# Nanobody substitutions against an Actinomycetes antitoxin

The target was an antitoxin from Actinomycetes, possibly a single domain of it.

Target sequence: MTISASEARSRFFPLIQQVNDDHVPVRISSKGGDAILMSAEDYDSWQETIYLLRSPANARRLMEAVARDRAGTSEVVKTMDELESLAGDV

Starting nanobody, numbered sequentially along the chain: QVQLVETGGGLVQAGGSLRLSCAASGSIFSIPLIGWFRQAPGKEREFVATIEVIGGITYYADSVKGRFTISRDNGKNMVYLQMHSLKPEDTAIYYCAAIKQIPGKSFKFTYYWGQGTQVTVSS

Here is the predicted structure of the unmutated complex.
């Protein structure tokens, strides 16, 4: 969802509640550039995931596990522990 | 819903080059990882290369290091796989995949597959 900076300013507190309730980021457009409003919980979770993958060994294990997953759907939900079980390394 | 469309596959002679493209559509705004996987006939699907969408950090399988380069254009929601020095063993269906964490849950991922594009390397 994209809204103007003026709209975001006028509805700032409801927007904070919205992104925390819905877990859907809001893009805020302006002449000076765009910004993203998202819940701090979602940001922290995303940053923790990226930090884990900064280890070359972890990144490799994740990619190998995803490659081996036999789920034939276009959307699959797995934990890291479940993916590691598919890789068979540990 | 995220949709991924691969293009750029085809027939090429050994030693040649191809560039695969992956167009991402829908609501992929916060996808941290996009990459390429491949499956040759009778073999398991294997990892080829991935890129972190925001940080731009890349990861490669050993079998393609130095020959393949993954890149992205975040403004167009595009990821590319530039392949050089192609070998017959690179023959496979190449799949684009998006890997996204579940909001509010560390270490829990969803991933989505494209339909694949055939790459055939003749001798």
């Amino acid at each position: 969802m994209t809204i103007s900076a003026s709209e975001a300013r006028s509805r700032f507190f409801p927007l904070i509640q919205q992104v925390n309730d819905d877990h859907v980021p809001v893009r805020i457009s302006s002449k000076g550039g765009d910004a993203i409003l998202m819940s701090a919980e979602d940001y922290d979770s995303w940053q923790e995931t990226i930090y884990l993958l900064r280890s070359p060994a972890n990144a490799r294990r994740l990619m190998e596990a995803v490659a081996r997953d036999r789920a034939g759907t276009s959307e699959v939900v797995k934990t890291m522990d479940e993916l590691e079980s598919l890789a068979g390394d540990v | 819903q995220v949709q991924l469309v691969e293009t750029g596959g085809g027939l090429v002679q050994a030693g040649g080059s191809l560039r695969l493209s992956c167009a991402a559509s829908g609501s992929i705004f916060s996808i941290p990882l996009i990459g390429w996987f491949r499956q040759a006939p009778g073999k398991e699907r294997e990892f080829v290369a991935t890129i972190e969408v925001i940080g731009g950090i890349t990861y490669y399988a050993d079998s393609v290091k130095g020959r393949f380069t993954i890149s992205r254009d975040n403004g167009k929601n595009m990821v590319y796989l530039q392949m050089h020095s192609l070998k017959p063993e690179d023959t496979a269906i190449y799949y684009c995949a998006a890997i996204k964490q579940i909001p509010g849950k560390s270490f829990k991922f969803t991933y989505y597959w494209g339909q694949g594009t055939q790459v055939t390397v003749s001798s």

All structures and binding effects described here were computed, not measured.

## G55E and Y59L

The CDR2 mutant G55E/Y59L was predicted to bind better than the starting nanobody. Y59 had hydrogen-bonded to the backbone of target L53 and rested on target A59; leucine gave up that bond but lay against both A59 and R60. The new E55 only grazed target I50. Neither substitution was tested alone, and both entered the template, the best design so far.

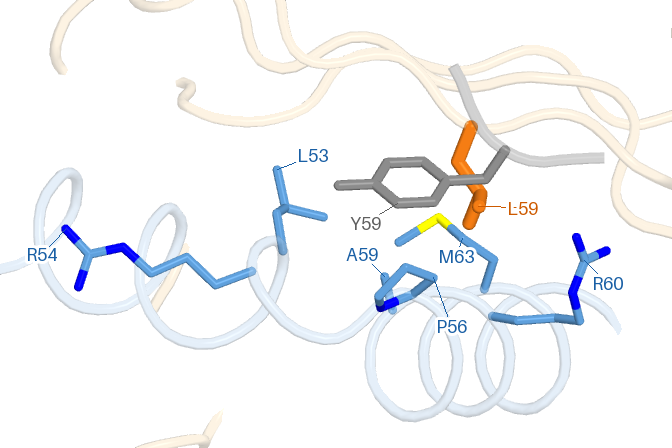
Y59L near target L53, A59 and R60, with the old side chain gray, the new one orange and target residues blue. In every panel, a dashed line is a polar contact in that particular model; the text counts only contacts that most of the models share.

## S27N, S30D, I54V and F107L

Combining S27N, S30D, I54V and F107L left predicted binding about the same. In CDR3, L107 reached target T49, L52 and T79 but lost the backbone hydrogen bond to M80, possibly an even trade. Binder V54 kept the contact with target W46, which D30 only brushed, and N27 made no lasting contact. The template was unchanged.

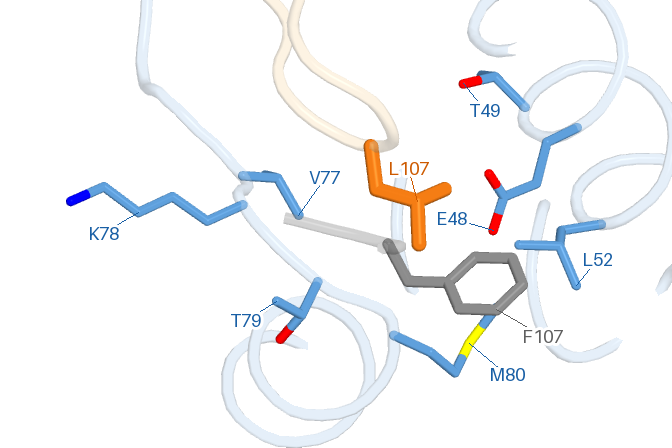
F107L beside target T49, L52, T79 and M80.

## P32Y and F107W

P32Y with F107W was computed to be neutral and was not kept. In CDR1, Y32 gained contacts with target W46, T49, I50 and L53, including a hydrogen bond to T49. Binder W107 held on to target M80 and added L52. The contacts did not explain the lack of benefit.

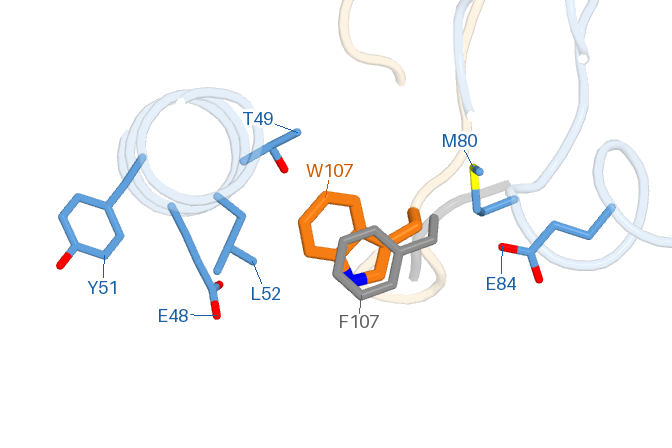
F107W beside target L52 and M80.

## L33V, I99E, P103N and T110L

The mutant carrying L33V, I99E, P103N and T110L was a poorer predicted binder and was dropped. It could not be placed reliably on the target. In the template, L33 had touched target L53, and I99 had sat against target M63 and V66. A carboxylate on that nonpolar patch may have been costly, though the other substitutions could have contributed.

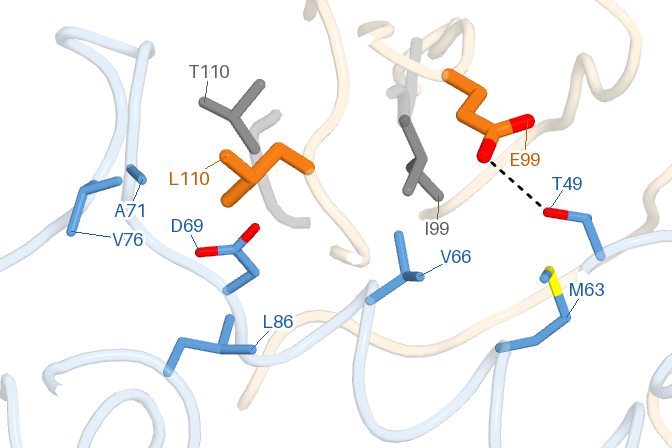
T110L and I99E with target M63, V66, D69 and V76.

## I99T and F109K

I99T and F109K together were expected to hurt, so the template stood. Again the binding geometry was uncertain. Binder F109 had covered target L62 and M80, and I99 target M63 and V66, so the polar replacements plausibly removed useful hydrophobic packing.

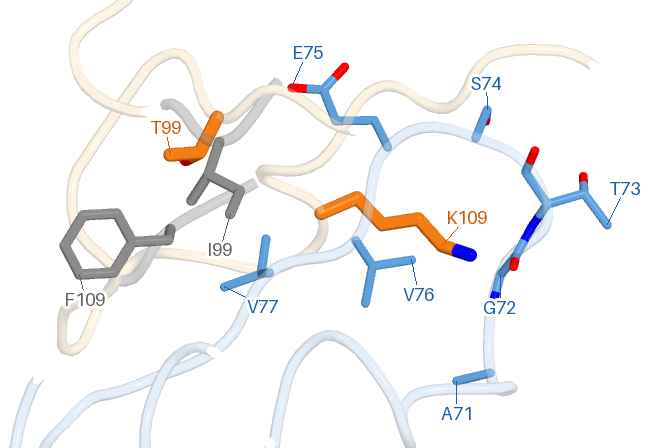
F109K and I99T, with the mutant laid onto the earlier design's pose, near target A71 through V77.

## P103F and T110K

The CDR3 pair P103F and T110K was computed to be favorable. Proline had made no stable contact, whereas F103 settled against target M38, D42 and W46. Binder T110 had merely touched target E75, and lysine added a salt bridge to it. Either aromatic burial or charge pairing could have supplied the gain, and both substitutions were carried forward.

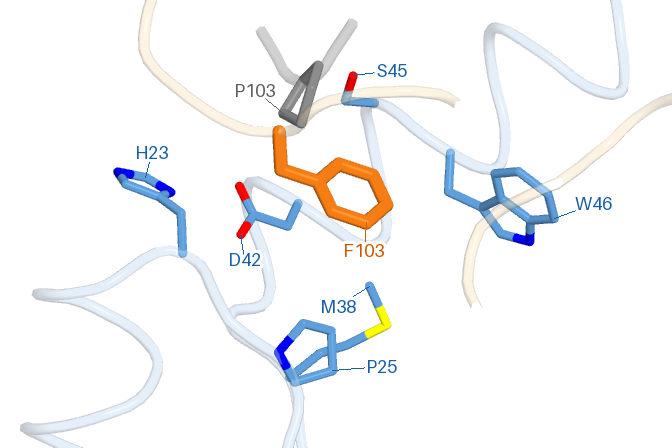
P103F, with the old binder laid onto the new pose, near target M38, D42 and W46.

## P32V, Q101H, K105R and F109I

P32V, Q101H, K105R and F109I gave a better predicted binder, which became the template. Binder I109 exchanged target T49 for the aliphatic L62 and L83 and formed a backbone hydrogen bond with target K78. H101 preserved glutamine's hydrogen bonds to target S45 and T49 while adding packing against S45. V32 kept target T49 but traded W46 and L53 for I50, and R105 reached target H23, as did binder F103. No single substitution could be credited.

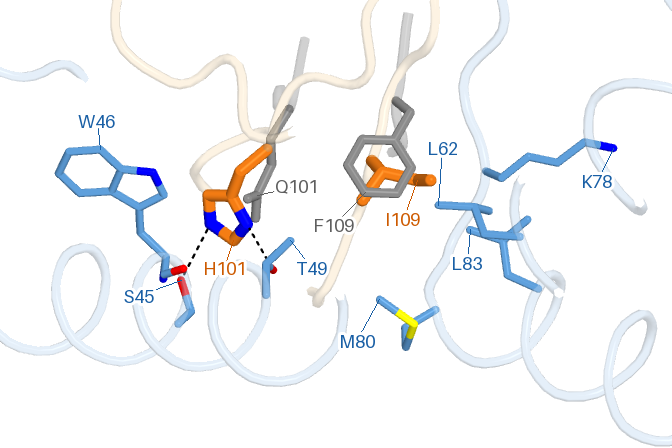
F109I and Q101H among target S45, T49, L62, K78 and L83.

## F103Y and Y111H

With F103Y and Y111H, the nanobody was predicted to bind worse, and the pair was discarded. Y103 retained most of phenylalanine's contacts but lost target H23. H111 still hydrogen-bonded to target D69 and added a bond to S74, but lost target K78 and the backbone bond to V76. Binder I109 also lost its backbone bond to K78, so looser pairing along this stretch was one possible cause.

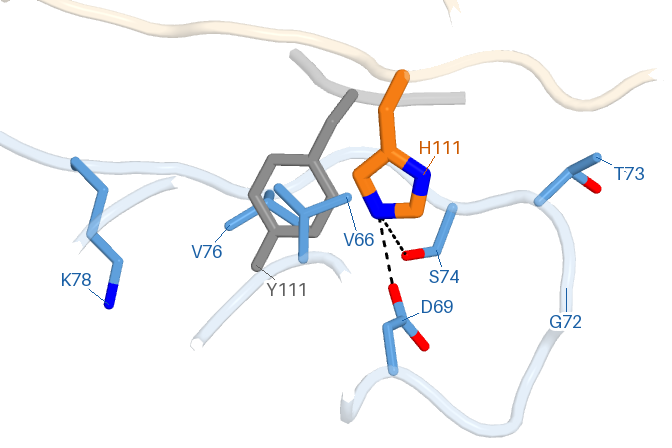
Y111H near target V66, D69, S74, V76 and K78.

## F103M and G104L

F103M plus G104L was computed to be strongly unfavorable and was rejected. Binder F103 had nestled among target H23, P25, M38, D42 and W46; methionine left that site and only skimmed E41 and S45. L104 met target E48, whereas glycine had lain near H23 and D42. Losing the ring, the flexible glycine or both apparently displaced the loop.

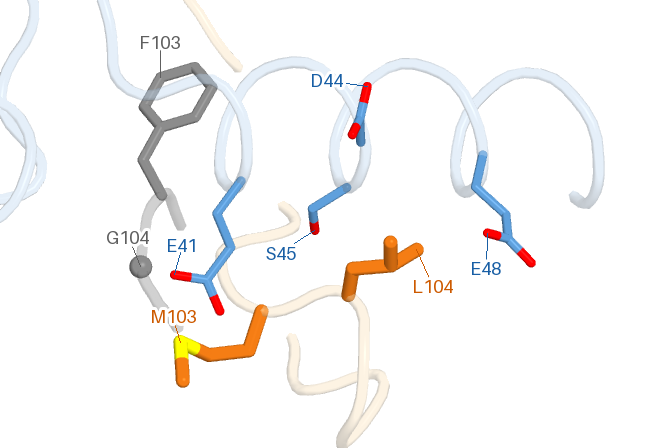
F103M and G104L, with the old binder laid onto the new pose, near target E41, S45 and E48.

## F29M, L33A, H101L and Y111E

Together, F29M, L33A, H101L and Y111E were expected to hurt greatly, and none was retained. No dependable model of the complex emerged. Leucine could not reproduce the side-chain hydrogen bonds from binder H101 to target S45 and T49, and E111 might have repelled target D69. The substitutions at 29 and 33 also put hydrophobic contacts with target I36, M38, W46 and L53 at risk.

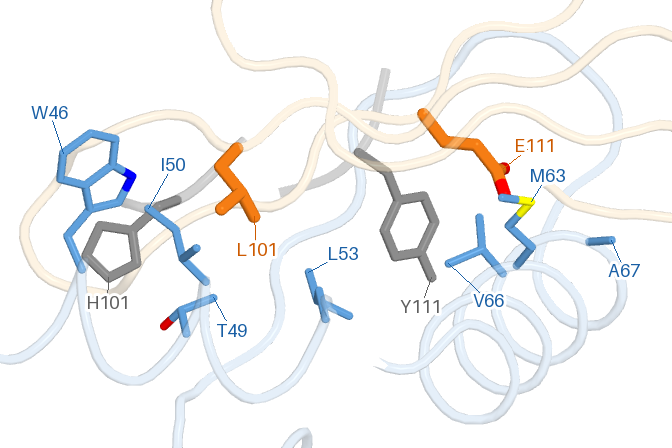
Y111E and H101L with target W46, T49, M63 and V66.

## F103R and Y111A

The F103R/Y111A mutant was predicted to bind worse and was set aside. R103 stayed beside the polar target residues H23 and D42 but abandoned P25, M38 and W46. A111 scarcely reached target V66 and lost tyrosine's hydrogen bonds to D69 and V76. The loss of either ring's packing could have mattered.

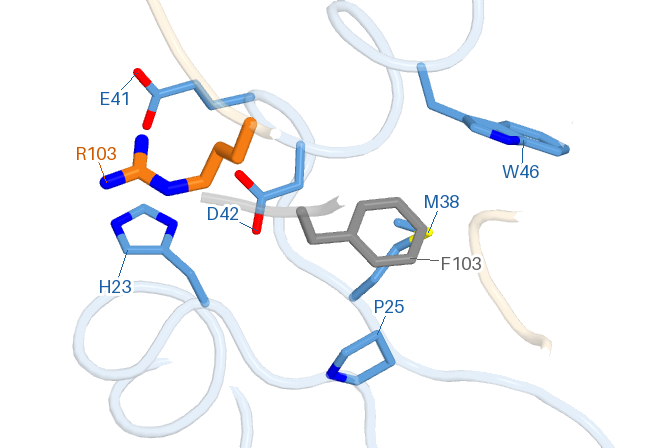
F103R near target H23, P25, M38, D42 and W46.

## L33M and R105N

L33M and R105N made little predicted difference, leaving the template in place. M33 kept target L53 and extended to A59, while N105 had only a faint contact with target H23. Both positions seemed to tolerate these replacements, unless their effects cancelled.

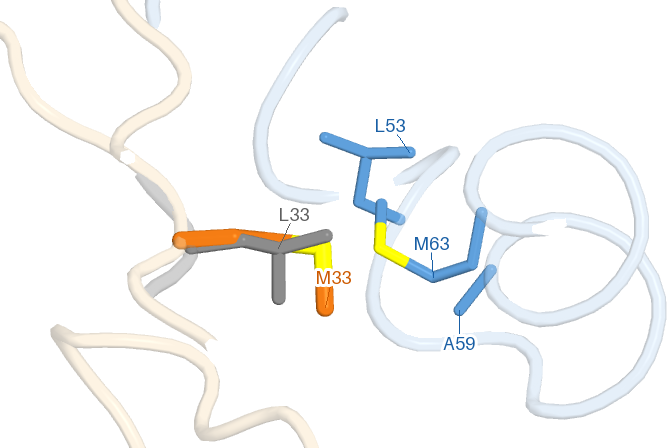
L33M beside target L53, A59 and M63.

## L59F and F103S

L59F with F103S produced a poorer predicted binder and was not adopted. S103 hydrogen-bonded to the backbone of target H23 and touched D42, but no longer covered P25, M38 or W46. F59 swapped target A59 for P56, and binder D62 gained a salt bridge with target R60. The new polar bonds probably did not repay the lost hydrophobic burial, although L59F may have shared the blame.

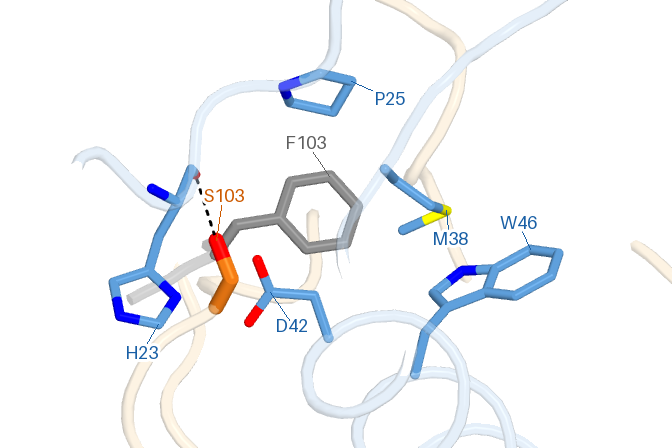
F103S near target H23, P25, M38, D42 and W46.

## F29H, S30D, F107M and K108G

The set F29H, S30D, F107M and K108G was computed to be unfavorable and went no further. H29 lost phenylalanine's contacts with target I36, M38 and W46, and D30 barely reached W46. M107 kept the backbone bond to target M80, but its packing moved to E41 and S45. G108 lacked the side chain that had lain along target V77 and T79. Thinner packing in both CDR1 and CDR3 was a likely explanation.

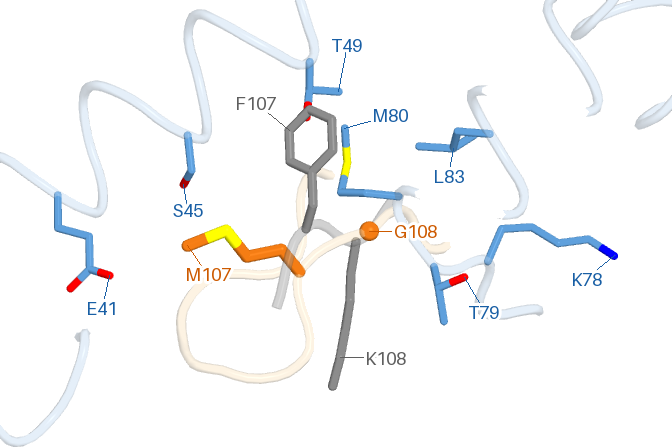
F107M and K108G with target E41, S45, T79 and M80.

## E55D and Y111H

E55D and Y111H were expected to help, and both joined the template. The shorter D55 kept the salt bridge to target R54. H111 remained against target V66, D69 and V76, but without tyrosine's hydrogen bonds or its K78 contact. These contacts did not account for the gain. Because Y111H had also appeared in an unfavorable pair with F103Y, the accompanying substitution seemed to matter.

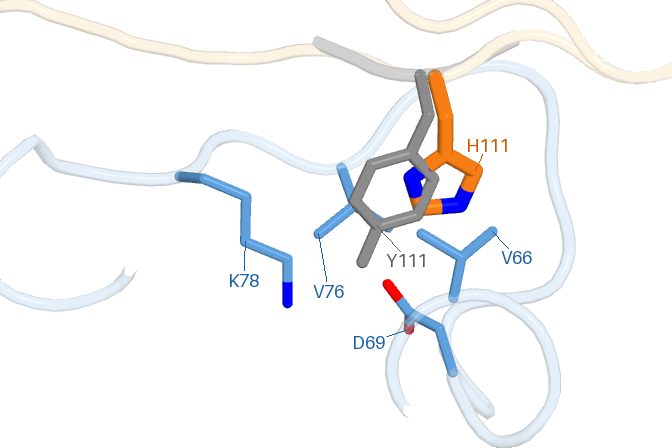
Y111H beside target V66, D69, V76 and K78.

## S30A and G104A

The S30A/G104A mutant was predicted to bind worse and was not kept. A30 touched target W46 as serine had, and A104, like glycine, only brushed target H23 and D42. The contacts offered no explanation, though both mutants that replaced G104 fared worse, suggesting that the loop needed glycine's backbone freedom.

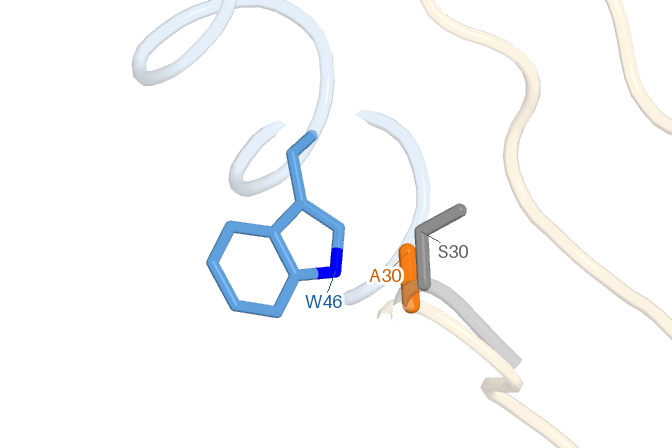
S30A next to target W46.

## The design with P32V, G55D, Y59L, Q101H, P103F, K105R, F109I, T110K and Y111H

The best design overall was the template established by E55D and Y111H. It was predicted to bind far better than the starting nanobody, with moderate confidence in the modelled interface.

Final sequence: QVQLVETGGGLVQAGGSLRLSCAASGSIFSIVLIGWFRQAPGKEREFVATIEVIDGITLYADSVKGRFTISRDNGKNMVYLQMHSLKPEDTAIYYCAAIKHIFGRSFKIKHYWGQGTQVTVSS

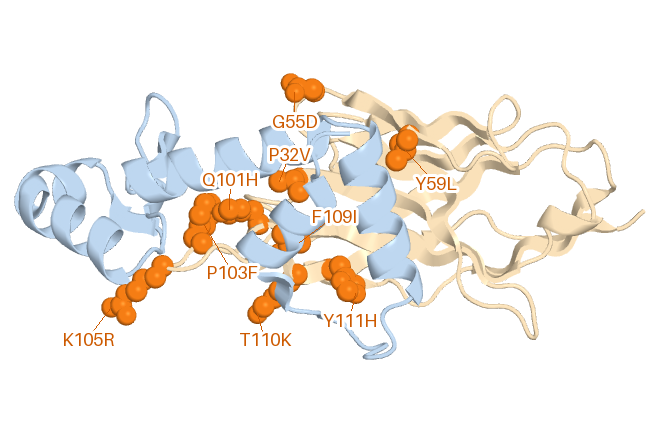
The final complex, with the target pale blue, the binder pale orange and side chains that differ from the start as orange spheres.

## What the target wanted from a binder

The predictions favored broad hydrophobic coverage with a few well-placed polar partners. The clearest preference was for phenylalanine at binder position 103, against target H23, P25, M38, D42 and W46. Mutants with tyrosine, methionine, arginine or serine there all fared worse, although each carried a second substitution.

Elsewhere, the favored design placed F29 on target I36 and W46, nonpolar V32 and L33 on target L53, and L59 on target A59 and R60. Binder I99 and the unvaried framework aromatics F37, F47 and W113 covered the target helix around M63 and V66. Binder residues 107 to 112 followed target E75 to M80, with hydrophobic side chains at 107 and 109 and a histidine ring at 111. The polar partners were H101 for target S45 and T49, an acid at 55 for target R54, and lysine at 110 for target E75.

The predictions argued against mutants that put polar or charged residues at binder positions 99 and 109, replaced F29, F103 or G104, or removed the ring at 111. Extra contacts alone did not ensure better predicted binding.